# Fitting a nanobody to the helices of FliJ

A helical surface that mixes greasy and charged side chains poses a double problem: a binder must cover the hydrocarbon without stranding a charge away from water or a partner. Here that surface belongs to the flagellar export protein FliJ from Rhodobacterales, and the binder is a nanobody. All structures and outcomes are computed, with each verdict coming from a predicted interface and none from an experiment.

Target sequence: MTRKKDLARLASLSGLILDQKLAVLQSLAAEREASLQRLRDLAQNNPGKYETPQDAQVALRYNRWADARRADINITLARQTAEWLDARAEAKHAFGRAEVLRQLQGKEAK

Starting nanobody: DVQLQESGGGLVQAGGSLRLSCAASGSTSSILLMGWWRQAPGKEREFVARISRDGAARLADSVKGRFTISIDSAENTLALQMNRLKPEDTAVYYCFAFDDRLYWGQGTQVTVSS

Structure prediction before any mutation:
Amino acid sequence: MTRKKDLARLASLSGLILDQKLAVLQSLAAEREASLQRLRDLAQNNPGKYETPQDAQVALRYNRWADARRADINITLARQTAEWLDARAEAKHAFGRAEVLRQLQGKEAK
Amino acid sequence: DVQLQESGGGLVQAGGSLRLSCAASGSTSSILLMGWWRQAPGKEREFVARISRDGAARLADSVKGRFTISIDSAENTLALQMNRLKPEDTAVYYCFAFDDRLYWGQGTQVTVSS
């Protein structure tokens, strides 16, 4: 086996691994963004102003429900953020590995 | 943050060509690579092509020889030249950029009729 052939195989594999890591990162980023959007939606749906005492009572019940919902979303978001940070690091490492192999492949072609 | 805007999608007959563009704006100086995904109805998002800042490109096997990816670093504009289009290339095409975070655009529709 030649060194040039081995480098080409490793470079191709590193490119596939990077593509896989980017796909995982995209999926986790989308899930995390959806959770962030749910938090924004809860804040945006709060009426904020009360015209009557009855309106104030409805808003208080909504706020209790929204607070419980927000707490559940924050638990999910904490897990998603940890997975997202790990996936970002893995994608960056995969990019660096692919870049080094591509540069070595360029040197062998000279 | 990085904002991405795709353009150039449309309807084309099989065997035809299209050129997609993606303009990047915002904090673009640290972008390491840019590329394209596509998503056909009812399917998972699929890698199409990517290019690093220095012009090194990788394309999916399904589009090699038909698609070309290029980047104008001065204008932060990504292009995807799509030749010999097939009905199975029909999808929404998303531009993406990676700088430690992953950004993507809203997508542009490409429809290839028989």
């Amino acid at each position: 086996m030649t060194r040039k052939k081995d480098l080409a195989r490793l470079a191709s594999l590193s490119g596939l691994i990077l593509d896989q890591k980017l796909a995982v990162l995209q999926s986790l980023a989308a899930e995390r963004e959806a959770s962030l959007q749910r938090l924004r939606d809860l804040a945006q749906n709060n009426p904020g102003k009360y015209e009557t005492p009855q309106d104030a009572q409805v808003a208080l019940r909504y706020n209790r429900w929204a607070d419980a919902r927000r707490a559940d979303i924050n638990i999910t978001l904490a897990r998603q953020t940890a997975e997202w940070l790990d996936a970002r690091a893995e994608a960056k490492h995969a990019f660096g590995r692919a870049e080094v192999l591509r540069q070595l492949q360029g040197k062998e072609a000279k | 943050d990085v904002q991405l805007q795709e353009s150039g999608g449309g309807l084309v007959q099989a065997g035809g060509s299209l050129r997609l563009s993606c303009a990047a704006s915002g904090s673009t100086s640290s972008i390491l690579l840019m590329g394209w995904w596509r998503q056909a109805p009812g399917k998972e998002r699929e890698f199409v092509a990517r290019i690093s800042r220095d012009g090194a490109a990788r394309l999916a096997d399904s589009v090699k020889g038909r698609f070309t990816i290029s980047i104008d670093s001065a204008e932060n504009t990504l292009a995807l030249q799509m030749n010999r289009l097939k009905p199975e290339d029909t999808a929404v095409y998303y531009c993406f950029a990676f700088d430690d975070r992953l950004y993507w655009g809203q997508g542009t529709q490409v429809t290839v009729s028989s």

Numbering runs sequentially along each chain, without an antibody scheme. Each mutant is made from, and compared with, the incumbent, the best design so far.

## The CDR3 flank and neighbouring loops

Problem: Binder Leu102, in CDR3, rests against target Leu25 and Gln26. What does L102T do?

Solution: Predicted binding is much weaker, and no reliable pose emerges. Threonine is shorter and more polar, so it probably leaves this patch poorly covered.

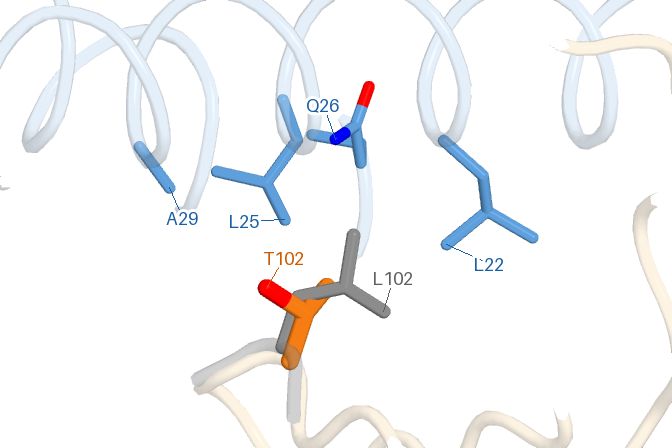
L102T beside target Leu22, Leu25, Gln26 and Ala29, with the old side chain gray, the new one orange and target residues blue. These views use one predicted model apiece and draw its polar contacts as dashes; the discussion ignores those that don't recur across predictions.

Problem: In CDR1, Leu33 touches target Leu22 and Phe95. How does L33F fare?

Solution: The edit is expected to hurt. Phe33 keeps both contacts and reaches target Leu18, and binder Arg101 meets target Arg88, but binder Phe98 loses target Leu22. The ring may crowd its neighbours.

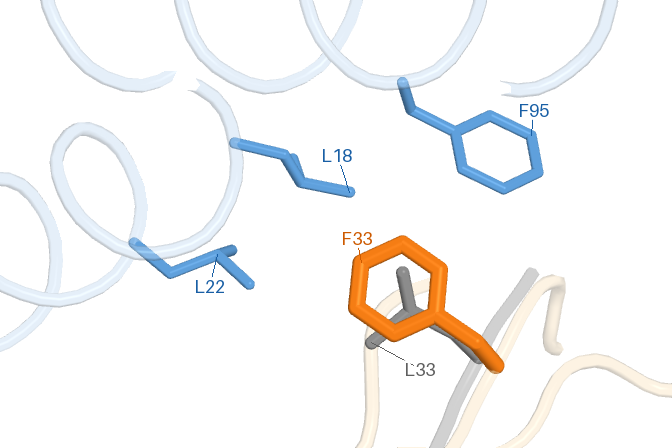
L33F with target Leu18, Leu22 and Phe95.

Problem: Asp54, in CDR2, forms a salt bridge with target Arg102 but lies near the like charge of target Glu99. What if D54V is paired with L102Y, at the Leu25–Gln26 patch?

Solution: Predicted affinity falls sharply, and the placement becomes uncertain. Valine cannot form the salt bridge and tyrosine adds bulk, but their effects cannot be separated here.

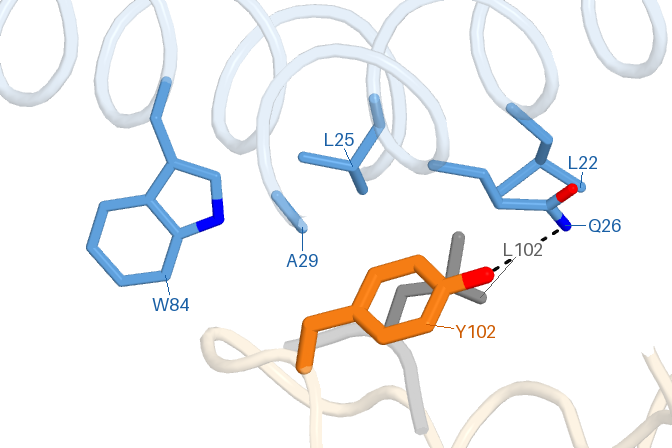
L102Y amid target Leu22, Leu25, Gln26, Ala29 and Trp84.

Problem: D54Y removes the same charge near target Glu99 and Arg102. What follows?

Solution: Predicted binding is reduced. Tyr54 lies against target Phe95 and Glu99, while framework Trp37 and Trp104 lose target Gln26 and Ala29, respectively. The salt bridge seems worth more than the new packing and relief from repulsion.

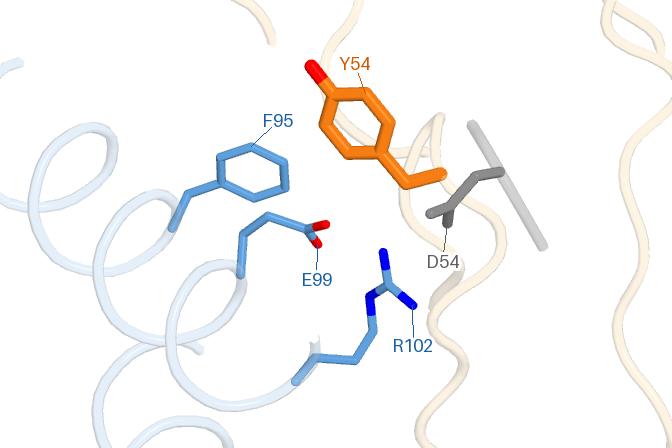
D54Y with target Phe95, Glu99 and Arg102.

Problem: Ser52, also in CDR2, only grazes target Phe95 and Glu99. Does S52G matter?

Solution: Predicted binding is essentially unchanged, so the incumbent stays. Glycine makes no lasting contact, and the serine apparently contributes little.

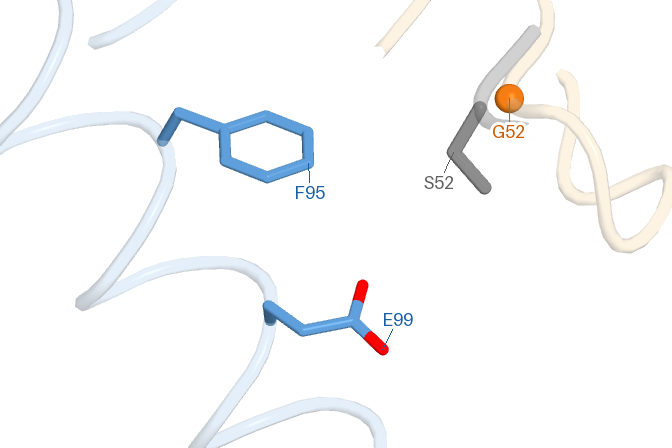
S52G near target Phe95 and Glu99.

Problem: L102A puts a small, nonpolar side chain where leucine meets target Leu25 and Gln26. What happens?

Solution: The edit is predicted to diminish binding greatly, leaving no dependable pose. Alanine has no hydroxyl, so the shortfall it shares with threonine is probably reach.

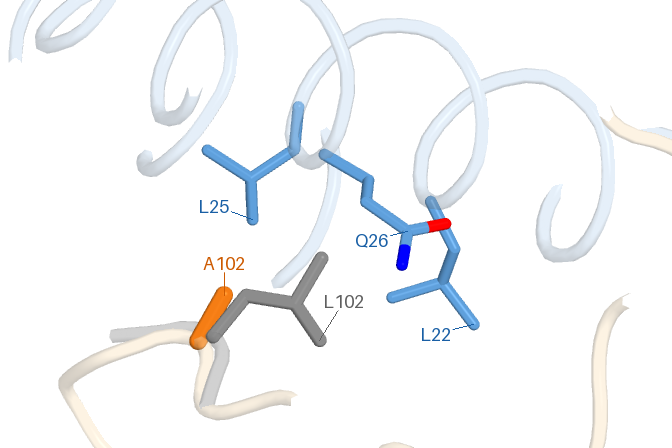
L102A with target Leu22, Leu25 and Gln26.

## Around target Asp19, Leu22 and Phe95

Problem: In CDR3, Phe96 brushes target Leu22, while Phe98 contacts target Leu22, Leu25, Ala91 and Lys92. What do F96Y and F98W do together?

Solution: Predicted binding is improved, and this mutant becomes the incumbent. Trp98 trades target Leu25 for Phe95, and Tyr96 skims target Asp19 and Leu22. Binder Arg50 shifts from target Gly15 and Leu18 toward Asp19, and binder Asp100 gains target Lys92. The broader indole may fill the space between the helices better, though neither edit is tested alone.

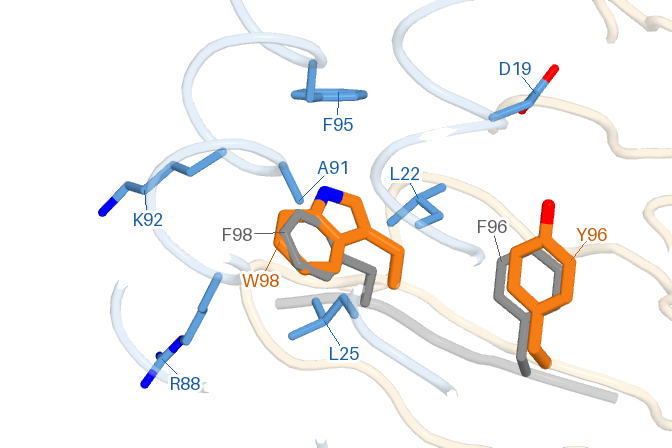
F98W and F96Y with target Asp19, Leu22, Leu25, Arg88, Ala91, Lys92 and Phe95.

Problem: Binder Leu33 now contacts just target Phe95. How does L33Y compare?

Solution: Predicted binding is far weaker. Tyr33 keeps Phe95 and adds target Leu18. As with phenylalanine, extra contact brings no predicted benefit, suggesting that a ring fits poorly here.

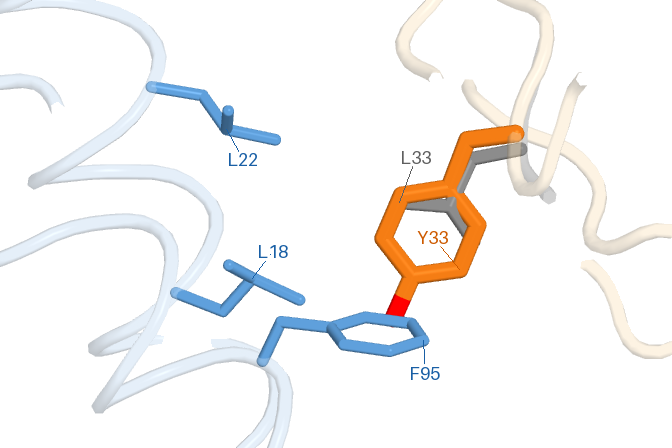
L33Y with target Leu18, Leu22 and Phe95.

Problem: In CDR2, Arg50 packs and forms a salt bridge with target Asp19, while Ser52 grazes target Arg102. What comes of R50V with S52T?

Solution: The pair is expected to hurt badly, and no convincing pose remains. Losing the salt bridge is a plausible cause, although the threonine may contribute.

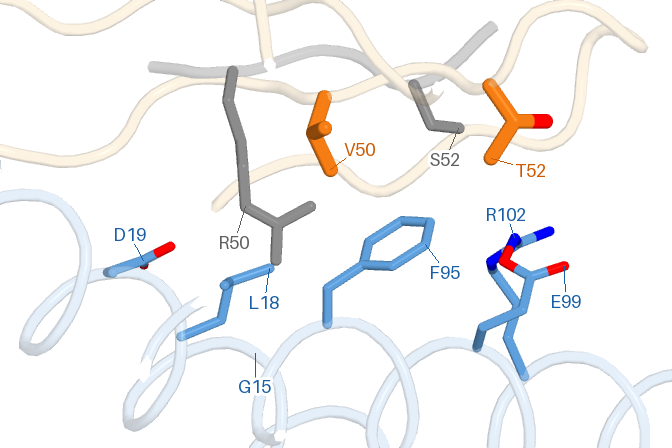
R50V and S52T with target Gly15, Leu18, Asp19, Phe95, Glu99 and Arg102.

Problem: CDR1's Leu32 leans on target Phe95. CDR3's Asp100 touches target Lys92 and makes a backbone hydrogen bond with target Arg88. What about L32T with D100T?

Solution: Predicted affinity holds about level, and neither edit is kept. The threonines preserve those contacts, while binder Trp98 gains target Leu25 and binder Arg101 meets target Arg88. A backbone bond needs no particular side chain, which may explain the tolerance.

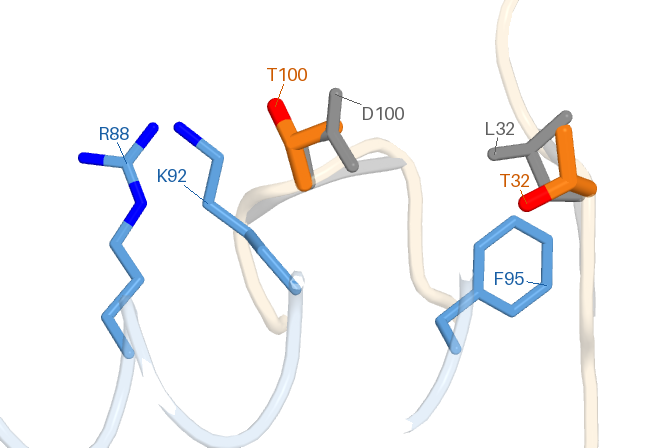
D100T and L32T with target Arg88, Lys92 and Phe95.

## The Leu25–Gln26 patch and the CDR loops

Problem: Binder Leu102 still covers target Leu25 and Gln26. What does L102Y do by itself?

Solution: Predicted binding is about the same, so leucine stays. Tyr102 adds target Leu22, while binder Asp100 loses target Lys92. This casts suspicion on D54V in the earlier pair, although the incumbent has changed since then.

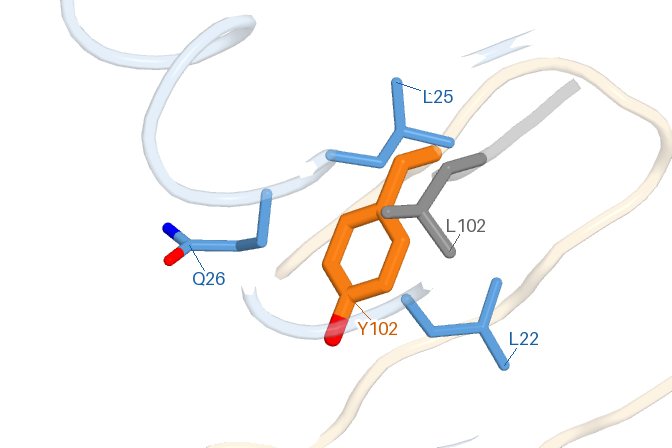
L102Y with target Leu22, Leu25 and Gln26.

Problem: S52Y enlarges the serine that grazes target Arg102, and L102R brings a charge to target Leu25 and Gln26. How does the combination fare?

Solution: Predicted affinity falls steeply, and the nanobody docks differently. Tyr52 hydrogen-bonds to the backbone of target Asn45 and touches Pro47 and Val58. Binder Arg102 meets target Gln37 and forms a salt bridge with Asp41. Either edit could be incompatible with the original site.

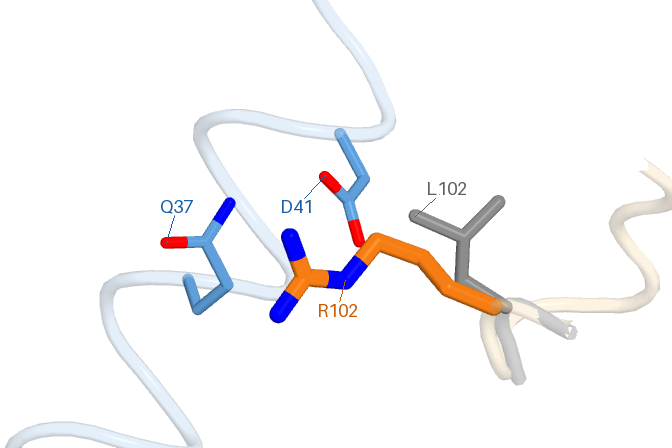
L102R with target Gln37 and Asp41, the incumbent overlaid on the mutant.

Problem: L33Q places an amide where leucine touches target Phe95. What is the result?

Solution: Predicted binding is greatly reduced, with no trustworthy pose. Glutamine is near leucine in size, so this position probably needs hydrophobicity as well as fit.

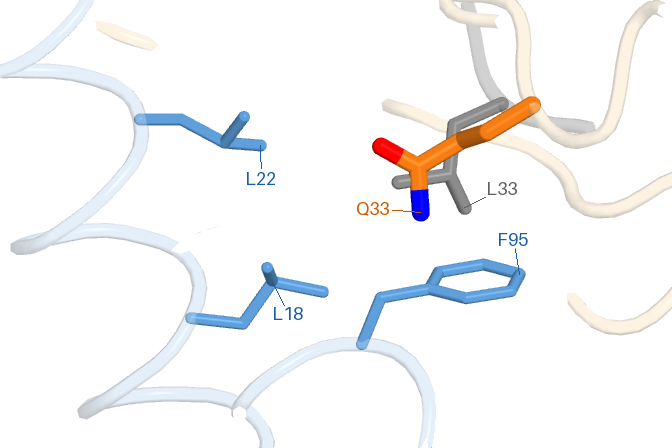
L33Q with target Leu18, Leu22 and Phe95.

Problem: L102M offers target Leu25 and Gln26 an unbranched chain in place of leucine. What changes?

Solution: The edit is predicted to boost binding and joins the incumbent. Met102 keeps both contacts and adds target Leu22. Framework Arg45 gains hydrogen bonds to target Ser27 and the Ala23 backbone, while binder Asp100 loses target Lys92. Tyrosine also reaches Leu22, so the advantage may come from methionine's flexibility letting the framework settle closer.

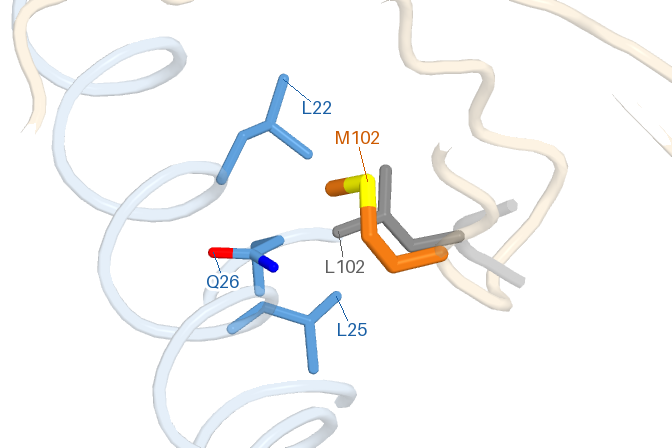
L102M with target Leu22, Leu25 and Gln26.

## CDR1 and the base of CDR3

Problem: Binder Leu32 lies against target Phe95. What does the charge introduced by L32E do?

Solution: Predicted binding barely moves, and the edit is dropped. Glu32 still touches Phe95, perhaps through its methylenes, with the carboxylate left in water.

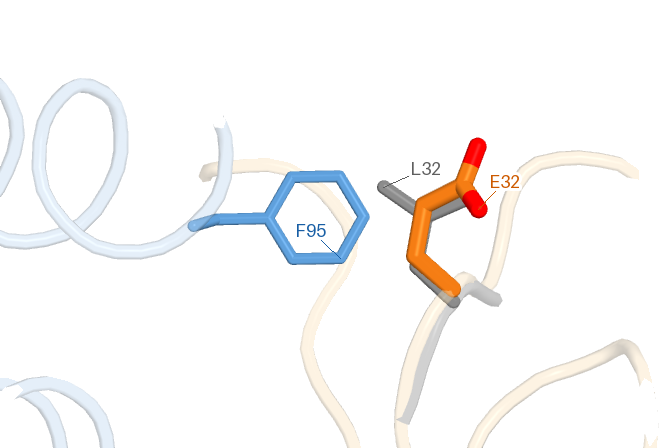
L32E beside target Phe95.

Problem: Binder Tyr96 only skims target Asp19 and Leu22. What is the effect of Y96G?

Solution: Predicted binding is much weaker. Gly96 has no stable target contact, and binder Arg45 loses its bonds to target Ala23 and Ser27. Binder Asp100 regains target Lys92 but loses a salt bridge with target Arg88. The ring probably supports the binder's surface from within, and glycine may also loosen CDR3.

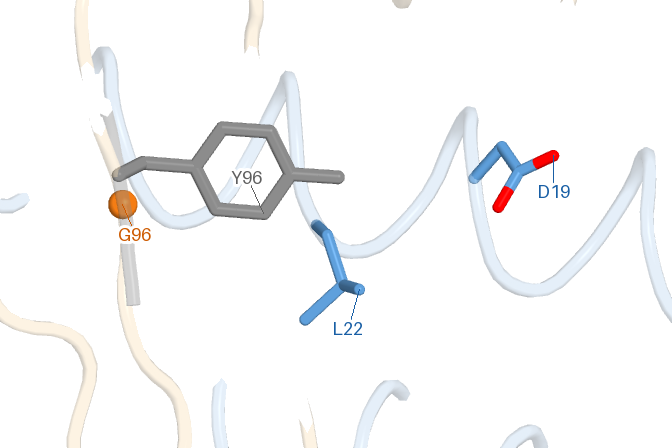
Y96G with target Asp19 and Leu22.

Problem: L32V shortens the leucine that touches target Phe95. How does this mutant compare?

Solution: Predicted binding is effectively unchanged, and the incumbent stands. Val32 retains the contact, consistent with a permissive position at the rim.

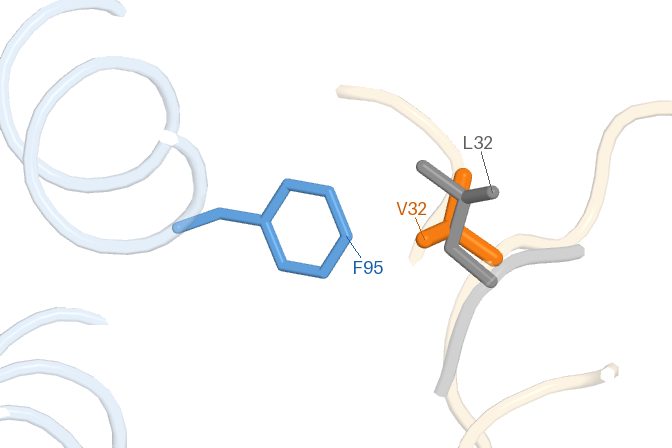
L32V beside target Phe95.

## What this surface asks of a binder

The best design carries F96Y, F98W and L102M. Its predicted binding is far stronger than the starting nanobody's, and its interface is modelled with confidence.

Final sequence: DVQLQESGGGLVQAGGSLRLSCAASGSTSSILLMGWWRQAPGKEREFVARISRDGAARLADSVKGRFTISIDSAENTLALQMNRLKPEDTAVYYCYAWDDRMYWGQGTQVTVSS

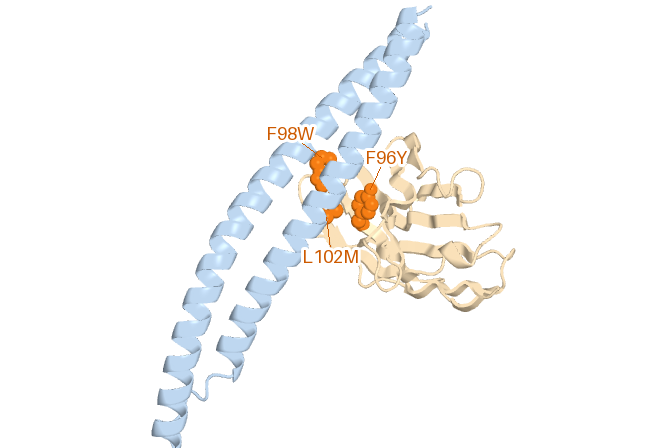
The final complex, with the target pale blue, the binder pale orange and side chains that differ from the start as orange spheres.

The predictions favor a hydrophobic centre over target Leu22, Leu25 and Phe95. It uses leucine at binder position 33, flexible methionine at 102, and tryptophan at 98 together with tyrosine at 96. Framework Trp37, Arg45 and Trp104 extend the interface along target Ala23 to Ala30, though no edit tests them.

Around that centre, the predictions favor keeping complementary charges: binder Asp54 opposite target Arg102, and Arg50 with the untested Arg58 opposite target Asp19. Binder Asp100 pairs with target Arg88, but seems replaceable by threonine. Position 32 accepts varied side chains, and 52 tolerates glycine.

The predictions argue against short side chains at binder position 102, rings or glutamine at 33, tyrosine at 54 and glycine at 96. Added contacts do not guarantee stronger predicted binding, and a residue that hardly meets the target may still support those that do.